# Side-chain recognition between a minibinder and a ChrB C-terminal domain-containing protein

The target was a ChrB C-terminal domain-containing protein from a Verrucomicrobiota bacterium.

Target sequence: MTRQFRAIRAIDFFNSSRGQDIEMRLRKIDEKRRSKGALPTIDPNNYRGRTWLTRPQPEIDRVGSAWLIRKFIDREAQFAFASKASAQPDSVSFDMLDAEFTHVGDNCTFETLTKRFAIRDKAVQKIGEMIHDADLEDDKFHRVECVGIDRILKGCAKQDLPDEEILRRGFECFDALYSFMQRR

Starting binder sequence: GIYFESDEYTIYEFLFRGRRIYIRVEKNVPDGISVRNKNKAFKLLKQVDYQIYRIKKALKEIPLGDEIRARLEARLATLQNYQAELKRILS

Modelled complex:
Amino acid sequence: MTRQFRAIRAIDFFNSSRGQDIEMRLRKIDEKRRSKGALPTIDPNNYRGRTWLTRPQPEIDRVGSAWLIRKFIDREAQFAFASKASAQPDSVSFDMLDAEFTHVGDNCTFETLTKRFAIRDKAVQKIGEMIHDADLEDDKFHRVECVGIDRILKGCAKQDLPDEEILRRGFECFDALYSFMQRR
Amino acid sequence: GIYFESDEYTIYEFLFRGRRIYIRVEKNVPDGISVRNKNKAFKLLKQVDYQIYRIKKALKEIPLGDEIRARLEARLATLQNYQAELKRILS
Repeated sequence: MTRQFRAIRAIDFFNSSRGQDIEMRLRKIDEKRRSKGALPTIDPNNYRGRTWLTRPQPEIDRVGSAWLIRKFIDREAQFAFASKASAQPDSVSFDMLDAEFTHVGDNCTFETLTKRFAIRDKAVQKIGEMIHDADLEDDKFHRVECVGIDRILKGCAKQDLPDEEILRRGFECFDALYSFMQRR
Repeated sequence: GIYFESDEYTIYEFLFRGRRIYIRVEKNVPDGISVRNKNKAFKLLKQVDYQIYRIKKALKEIPLGDEIRARLEARLATLQNYQAELKRILS
């Protein structure tokens, strides 16, 4: 896996000086086009009391997304784990192939959920930046927190903890991080 | 007893000497790709999709010289081949 990742990085145009100039120009275009938050296009009532489905052995991207779901979207969320979104047709799938909520454009799944459900909490935005850097590995936001939390969650998977126990421990971490990132 | 069950594995929970012990039993005989490899494959797909998005946006929105445009178009084709391969692996 790491060899394939390095091969993709080796063909990444944006790691050259020409690519860095283009990336800077794209950021300026995005800044000029950044609009006020879009109106919600989703009925939140359709996403309450649901089973939310993702891939087994969740890491920071899915643990953070599950935390966001349980805290801000569906307080009664039940989480299920399967290799394919089709495994539970009545579930709401996230961060997996063919999922209802997954990465889109320059957004990781957490950012997609934040935007689709119009979650405007500043601490949530900071947590989303952390997860973006860990998940897409482009160091866009320079958030150092992502390394430590990412390593802890990967350690939980290496201990062969059940996926629900990984979530329970991760929720405690994200609750604490959320409190830390809030201004009083 | 059974703590978690999916199409790919079952996790049993046992209480032993006051500690919870978890045992994972695979349902399928894997010949190369573990659950962790599939997670890494999907993470890689997310990074490929992200780069495809950035290149398409640059081709659309930045006035690029012919040489840079040709390089981006070639790289896009390569990334689209990787995307198709990763989707096949994950399907």

All structures and effects on binding described here were computed by a prediction model, so they are plausible estimates rather than measurements.

## The binder's first helix and its surroundings

The first mutant combined K40L and K57H. Binder Lys40 had no steady partner, while Lys57 lay against target Leu26 and formed a salt bridge with Asp30. Predicted affinity was essentially unchanged, and the starting design remained the incumbent. Leu40 reached target Phe5 and His57 only grazed Asp30, so a hydrophobic gain may have offset an ionic loss.

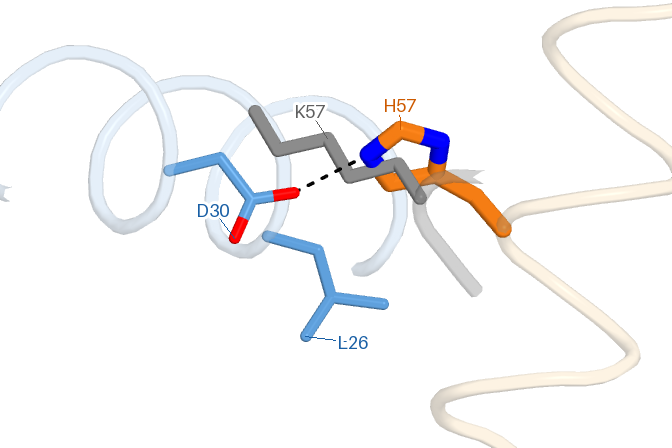
K57H beside target Leu26 and Asp30, with the old side chain gray, the new one orange and target residues blue. Each close-up shows one of several predicted models, with close polar atoms joined by dashes; the description keeps to bonds found in a majority of the models.

N39E and Y50S replaced an asparagine hydrogen-bonded to target Arg55 and the nearby backbone, and a tyrosine contacting target Asp106, Leu136 and Asp138. The modelled interface was about as good as before. Glu39 paired with target Arg55 and Arg62, perhaps compensating for the smaller Ser50, which retained only Asp106.

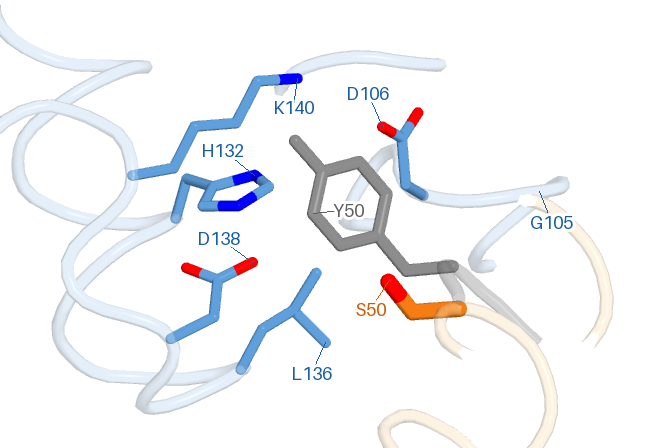
Y50S with target Asp106, Leu136 and Asp138.

F42Q and K46H came next. Binder Phe42 had nestled among target Arg55, Asp95, Met96, Leu97 and His103, while Lys46 bridged to Asp61, Asp95 and Asp135. Predicted affinity decreased sharply. Gln42 scarcely engaged the pocket, and His46 kept only target His103. Lost aromatic packing, lost charge pairing or both could have been responsible.

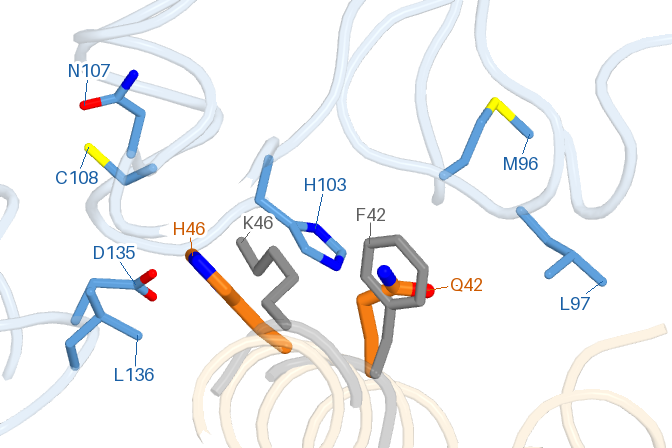
F42Q and K46H with target Met96, Leu97, His103 and Asp135.

Y3K altered a binder strand residue with no steady contact, and R54H removed a salt bridge to target Glu23. Predicted affinity stayed about level. His54 brushed target Phe13 and Asp106, while a shift in pose let binder Arg19 pair with target Asp21, possibly making up the difference.

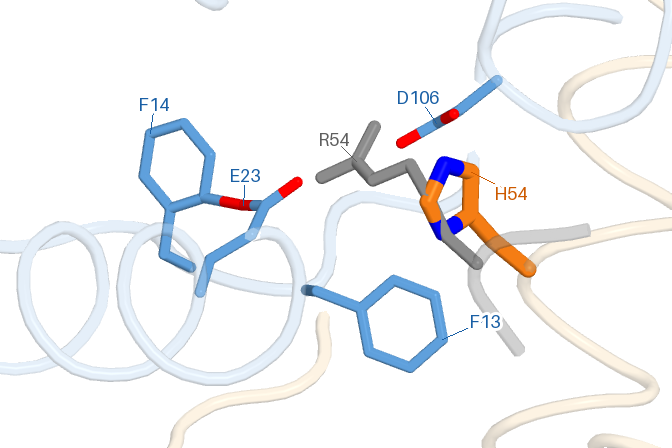
R54H with target Phe13, Glu23 and Asp106.

R54Y replaced the same arginine, alongside R75Y at a second-helix position resting on target Phe13. The modelled interface improved, and this mutant became the incumbent. In a different pose, Tyr54 met target Phe13 and hydrogen-bonded to Asp106, while Tyr75 had no steady partner. A ring bearing a hydroxyl plausibly suited that mixed surface, although neither change was tested alone.

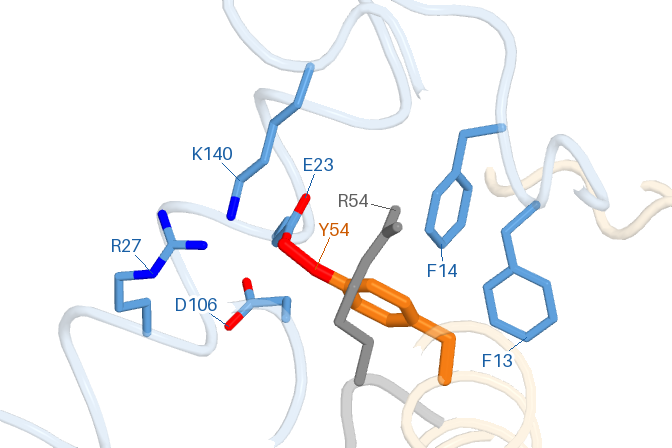
R54Y with target Phe13, Phe14, Glu23 and Asp106.

On this background, E26M and Y53L replaced a glutamate that skimmed target Arg9 and a tyrosine lying over target Gly105 and Asp106. Predicted affinity was lower. Met26 found no stable contact and Leu53 kept only Gly105, suggesting that a flat ring covered this target loop better than a branched chain.

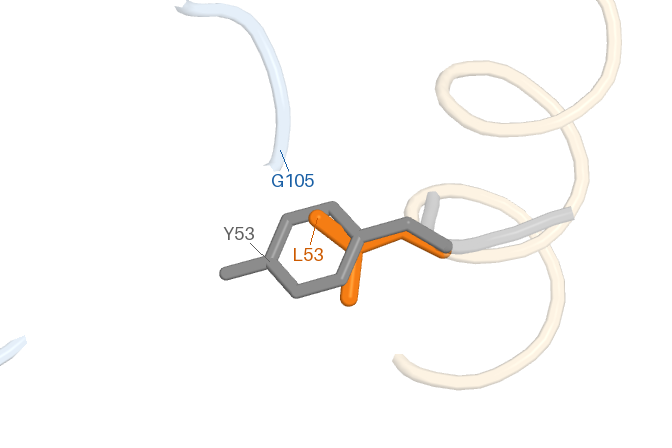
Y53L near target Gly105, with the old binder laid onto the new pose.

F42K put a charge in place of the ring held by target Arg55, Asp95, Met96 and His103, and L44V shortened a residue just reaching target Ile8. The modelled interface deteriorated severely. No reliable pose emerged, so new contacts could not be assigned. Lysine was probably a poor fit for a partly nonpolar pocket bordered by arginine.

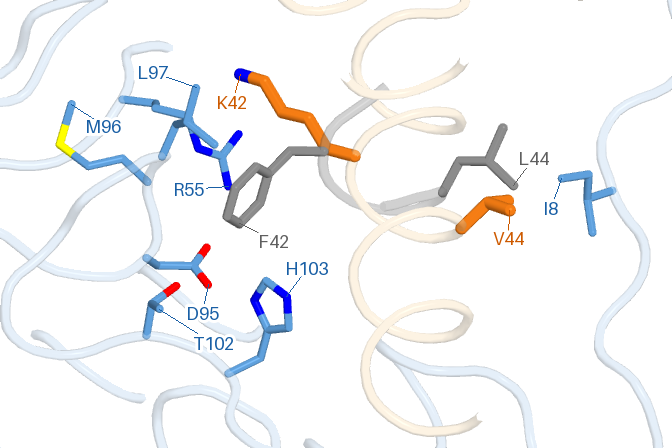
F42K and L44V laid onto the earlier pose, with target Ile8, Arg55, Met96 and His103.

R20K and K57L affected a binder arginine without a steady partner and a lysine that by then only grazed target Asp30. Predicted affinity hardly moved, and the incumbent stayed. Lys20 remained unengaged, and Leu57 settled against target Leu26, a nonpolar contact that apparently added little.

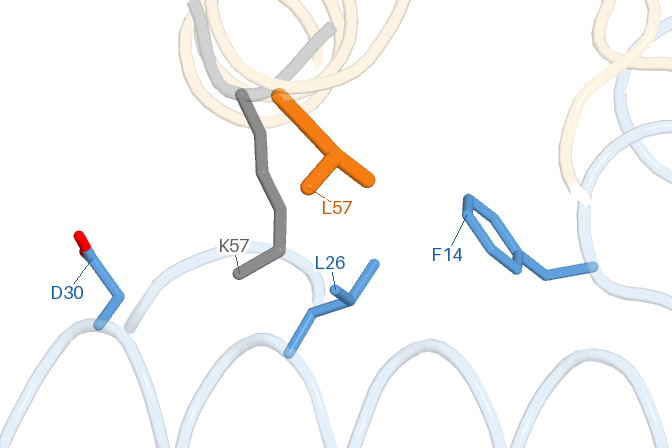
K57L with target Phe14, Leu26 and Asp30.

Y22Q, at a position lightly touching target Phe13 and Phe14, accompanied F42N in the target's Met96 and His103 pocket. Predicted affinity decreased. Gln22 made only marginal contacts, and Asn42 retained just target Arg55. A small amide seemed unable to fill the space the ring had occupied.

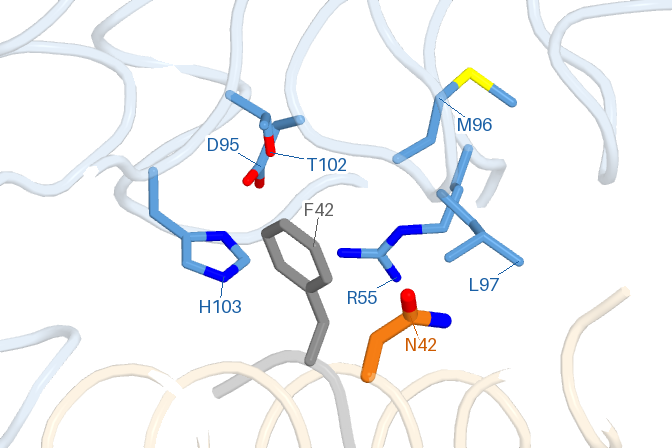
F42N with target Arg55, Asp95, Met96 and His103.

## The flanks and the binder's strands

K38Q and Y82V replaced a lysine at the fringe of target Arg55 and a tyrosine resting against target Ile8. Predicted affinity was much higher, and both changes entered the incumbent. The binder adopted a different pose, with Gln38 against target Ser83 and Val82 free of steady contacts. Removing a positive charge near Arg55 may have helped, as may shedding a bulky ring, but the two effects were not separated.

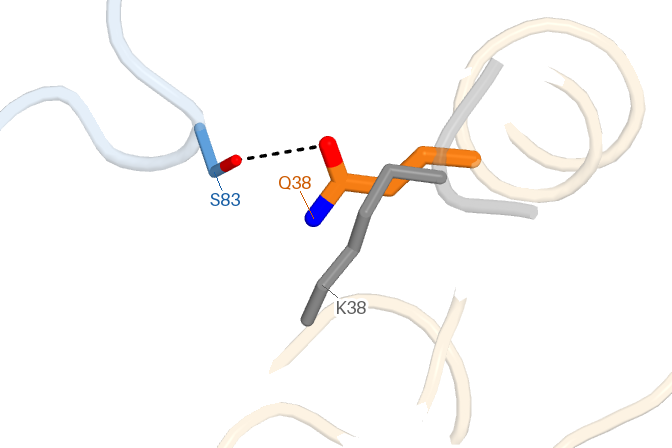
K38Q with target Ser83.

In the binder's first strand, I2E and E5S changed residues in faint contact with the target, Ile2 with Arg6 and Glu5 with Thr2 and Gln4. A large decrease in predicted affinity followed. The pose differed, and neither new residue held a steady contact. Such slight lost contacts did not explain the size of the effect.

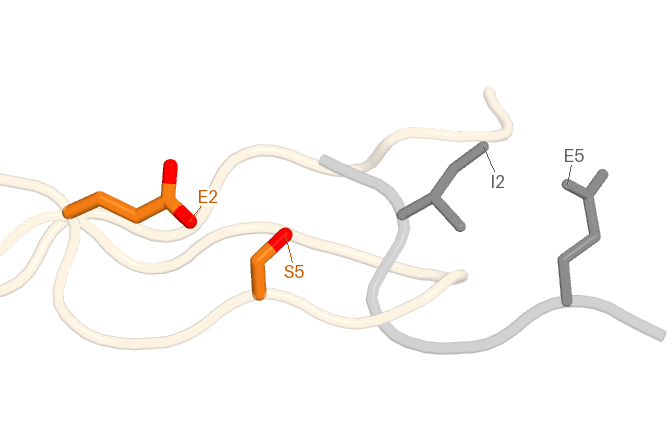
I2E and E5S, with the old binder laid onto the new pose and no target residue close enough to draw.

L15I was paired with K46S. Binder Leu15 had touched target Ala10, and Lys46 still bridged to the target's aspartate cluster, close to the like charge of Arg55. The modelled interface held its quality, and the incumbent was retained. Ile15 met target Arg9, and Ser46 hydrogen-bonded to His103. The salt bridges thus appeared replaceable, perhaps because the new bond and reduced repulsion balanced their loss.

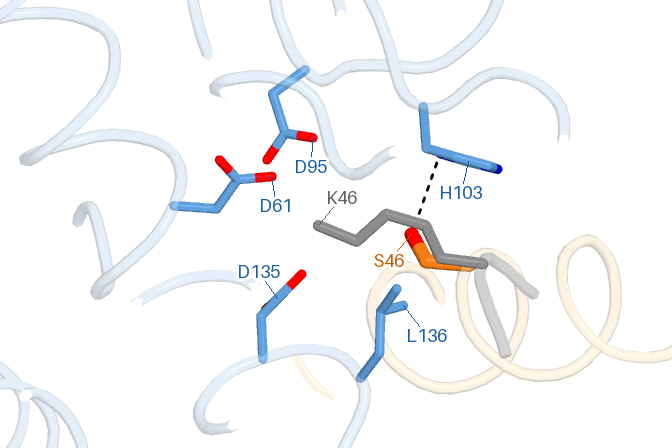
K46S with target Asp61, Asp95, His103 and Asp135.

L15I was then combined with F16I, changing the binder's contact with target Ala10 and a ring that skimmed Asp12. Predicted affinity was lower. Neither isoleucine held the target steadily, and binder Gln47 lost its packing against target Leu136. Since L15I had been tolerated earlier, F16I or the pairing of two β-branched residues was the likelier cause.

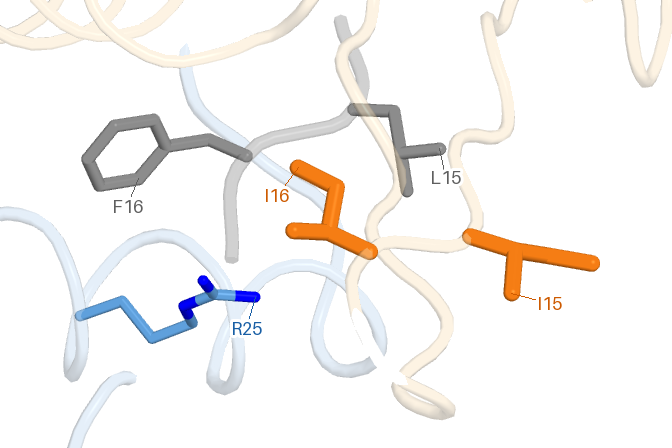
L15I and F16I with target Arg25, the old binder laid onto the new pose.

## Helix contacts with the target's loops

K46N and D49H replaced the lysine facing the target's aspartates and an aspartate hydrogen-bonded to target His103. The modelled interface deteriorated greatly. Asn46 bonded to His103, His49 turned to the backbone of target Gly105, and binder Arg17 and Arg19 lost their links to target Glu137. Given the tolerance of Ser46, suspicion fell on D49H or on the combination.

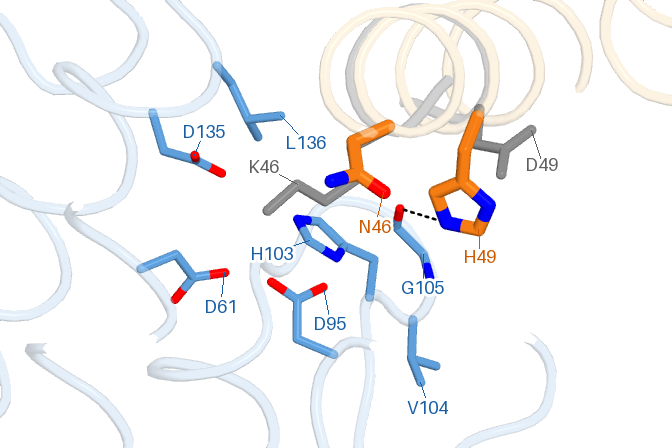
K46N and D49H with target Asp95, His103, Gly105 and Asp135.

V35P changed a valine lying against target Pro56 and Gln57, while Y54R restored arginine where tyrosine had been contacting target Phe14, Leu26 and Asp106. Predicted affinity increased, making this mutant the incumbent. Pro35 kept the valine's partners, and Arg54 lay against target Phe14 and regained its salt bridge to Glu23. Proline may have steadied the start of the helix, and arginine may have suited the current pose. The result also cautioned against crediting the earlier gain to Tyr54 alone.

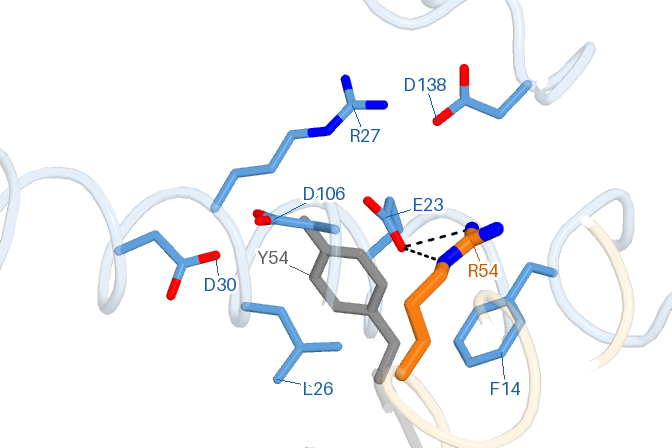
Y54R with target Phe14, Glu23, Leu26 and Asp106.

R36N and K87M involved residues that only brushed target Gln57 and Leu97, respectively. Predicted affinity was similar, and neither change was kept. Asn36 made a backbone hydrogen bond to target Gln57 and Met87 stayed marginal, suggesting that these side chains contributed little.

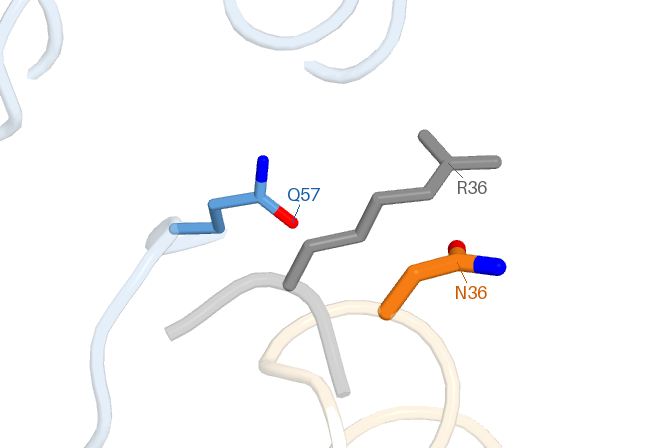
R36N with target Gln57.

Y50F removed a hydroxyl bonded to target Asp138, and L72G removed a side chain resting on target Phe13. The modelled interface deteriorated. Phe50 still touched target Asp106 and Asp138 but lacked the hydrogen bond, while Gly72 scarcely reached Ile22. Because Ser50 had been tolerated in another pairing, lost packing and a loosened helix from glycine seemed the likelier explanation.

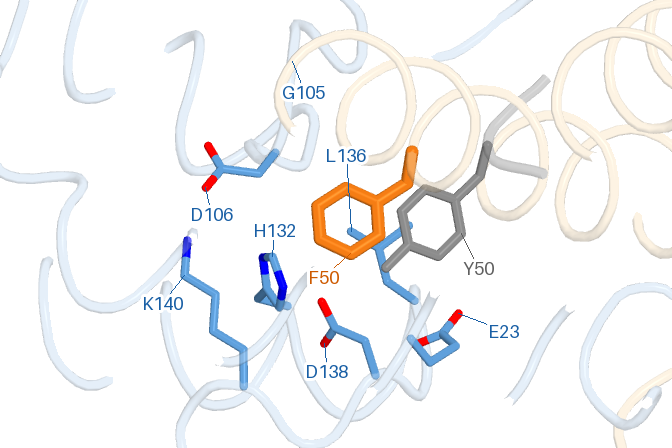
Y50F with target Asp106, Leu136 and Asp138.

## The interface as a whole

The best design carried V35P, K38Q, R75Y and Y82V, and its predicted affinity was far higher than that of the starting binder.

Final binder sequence: GIYFESDEYTIYEFLFRGRRIYIRVEKNVPDGISPRNQNKAFKLLKQVDYQIYRIKKALKEIPLGDEIRARLEAYLATLQNVQAELKRILS

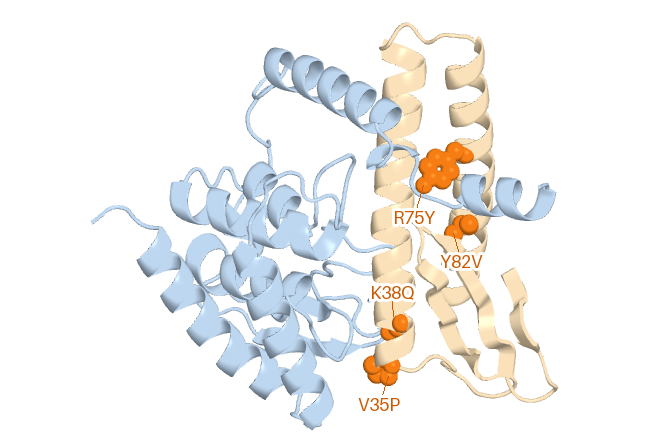
The final complex, with the target pale blue, the binder pale orange and side chains that differ from the start as orange spheres.

The predictions favored a first helix that laid aromatic rings against the target's loops. Binder Phe42, in the pocket around target Met96 and His103, had the strongest support: every mutant with a polar replacement had lower predicted affinity, although each carried a second change. Binder Tyr53 over target Gly105 and Asp49 bonded to target His103 also appeared worth keeping. Binder Lys43, Lys46 and Arg54 complemented acidic target residues, though positions 46 and 54 accepted alternatives. On the binder's second helix, Ile68, Leu72 and, in the final pose, Tyr75 gave target Phe13 a nonpolar cover.

At the binder's margins, the models favored Pro35 together with Arg54, and neutral Gln38 together with the smaller Val82, while positions 36 and 57 were permissive. They argued against polar residues at 42, glycine at 72 and the K46N and D49H pair, and against assuming that strand residues with faint contacts, such as Ile2, Glu5 and Phe16, were free to change.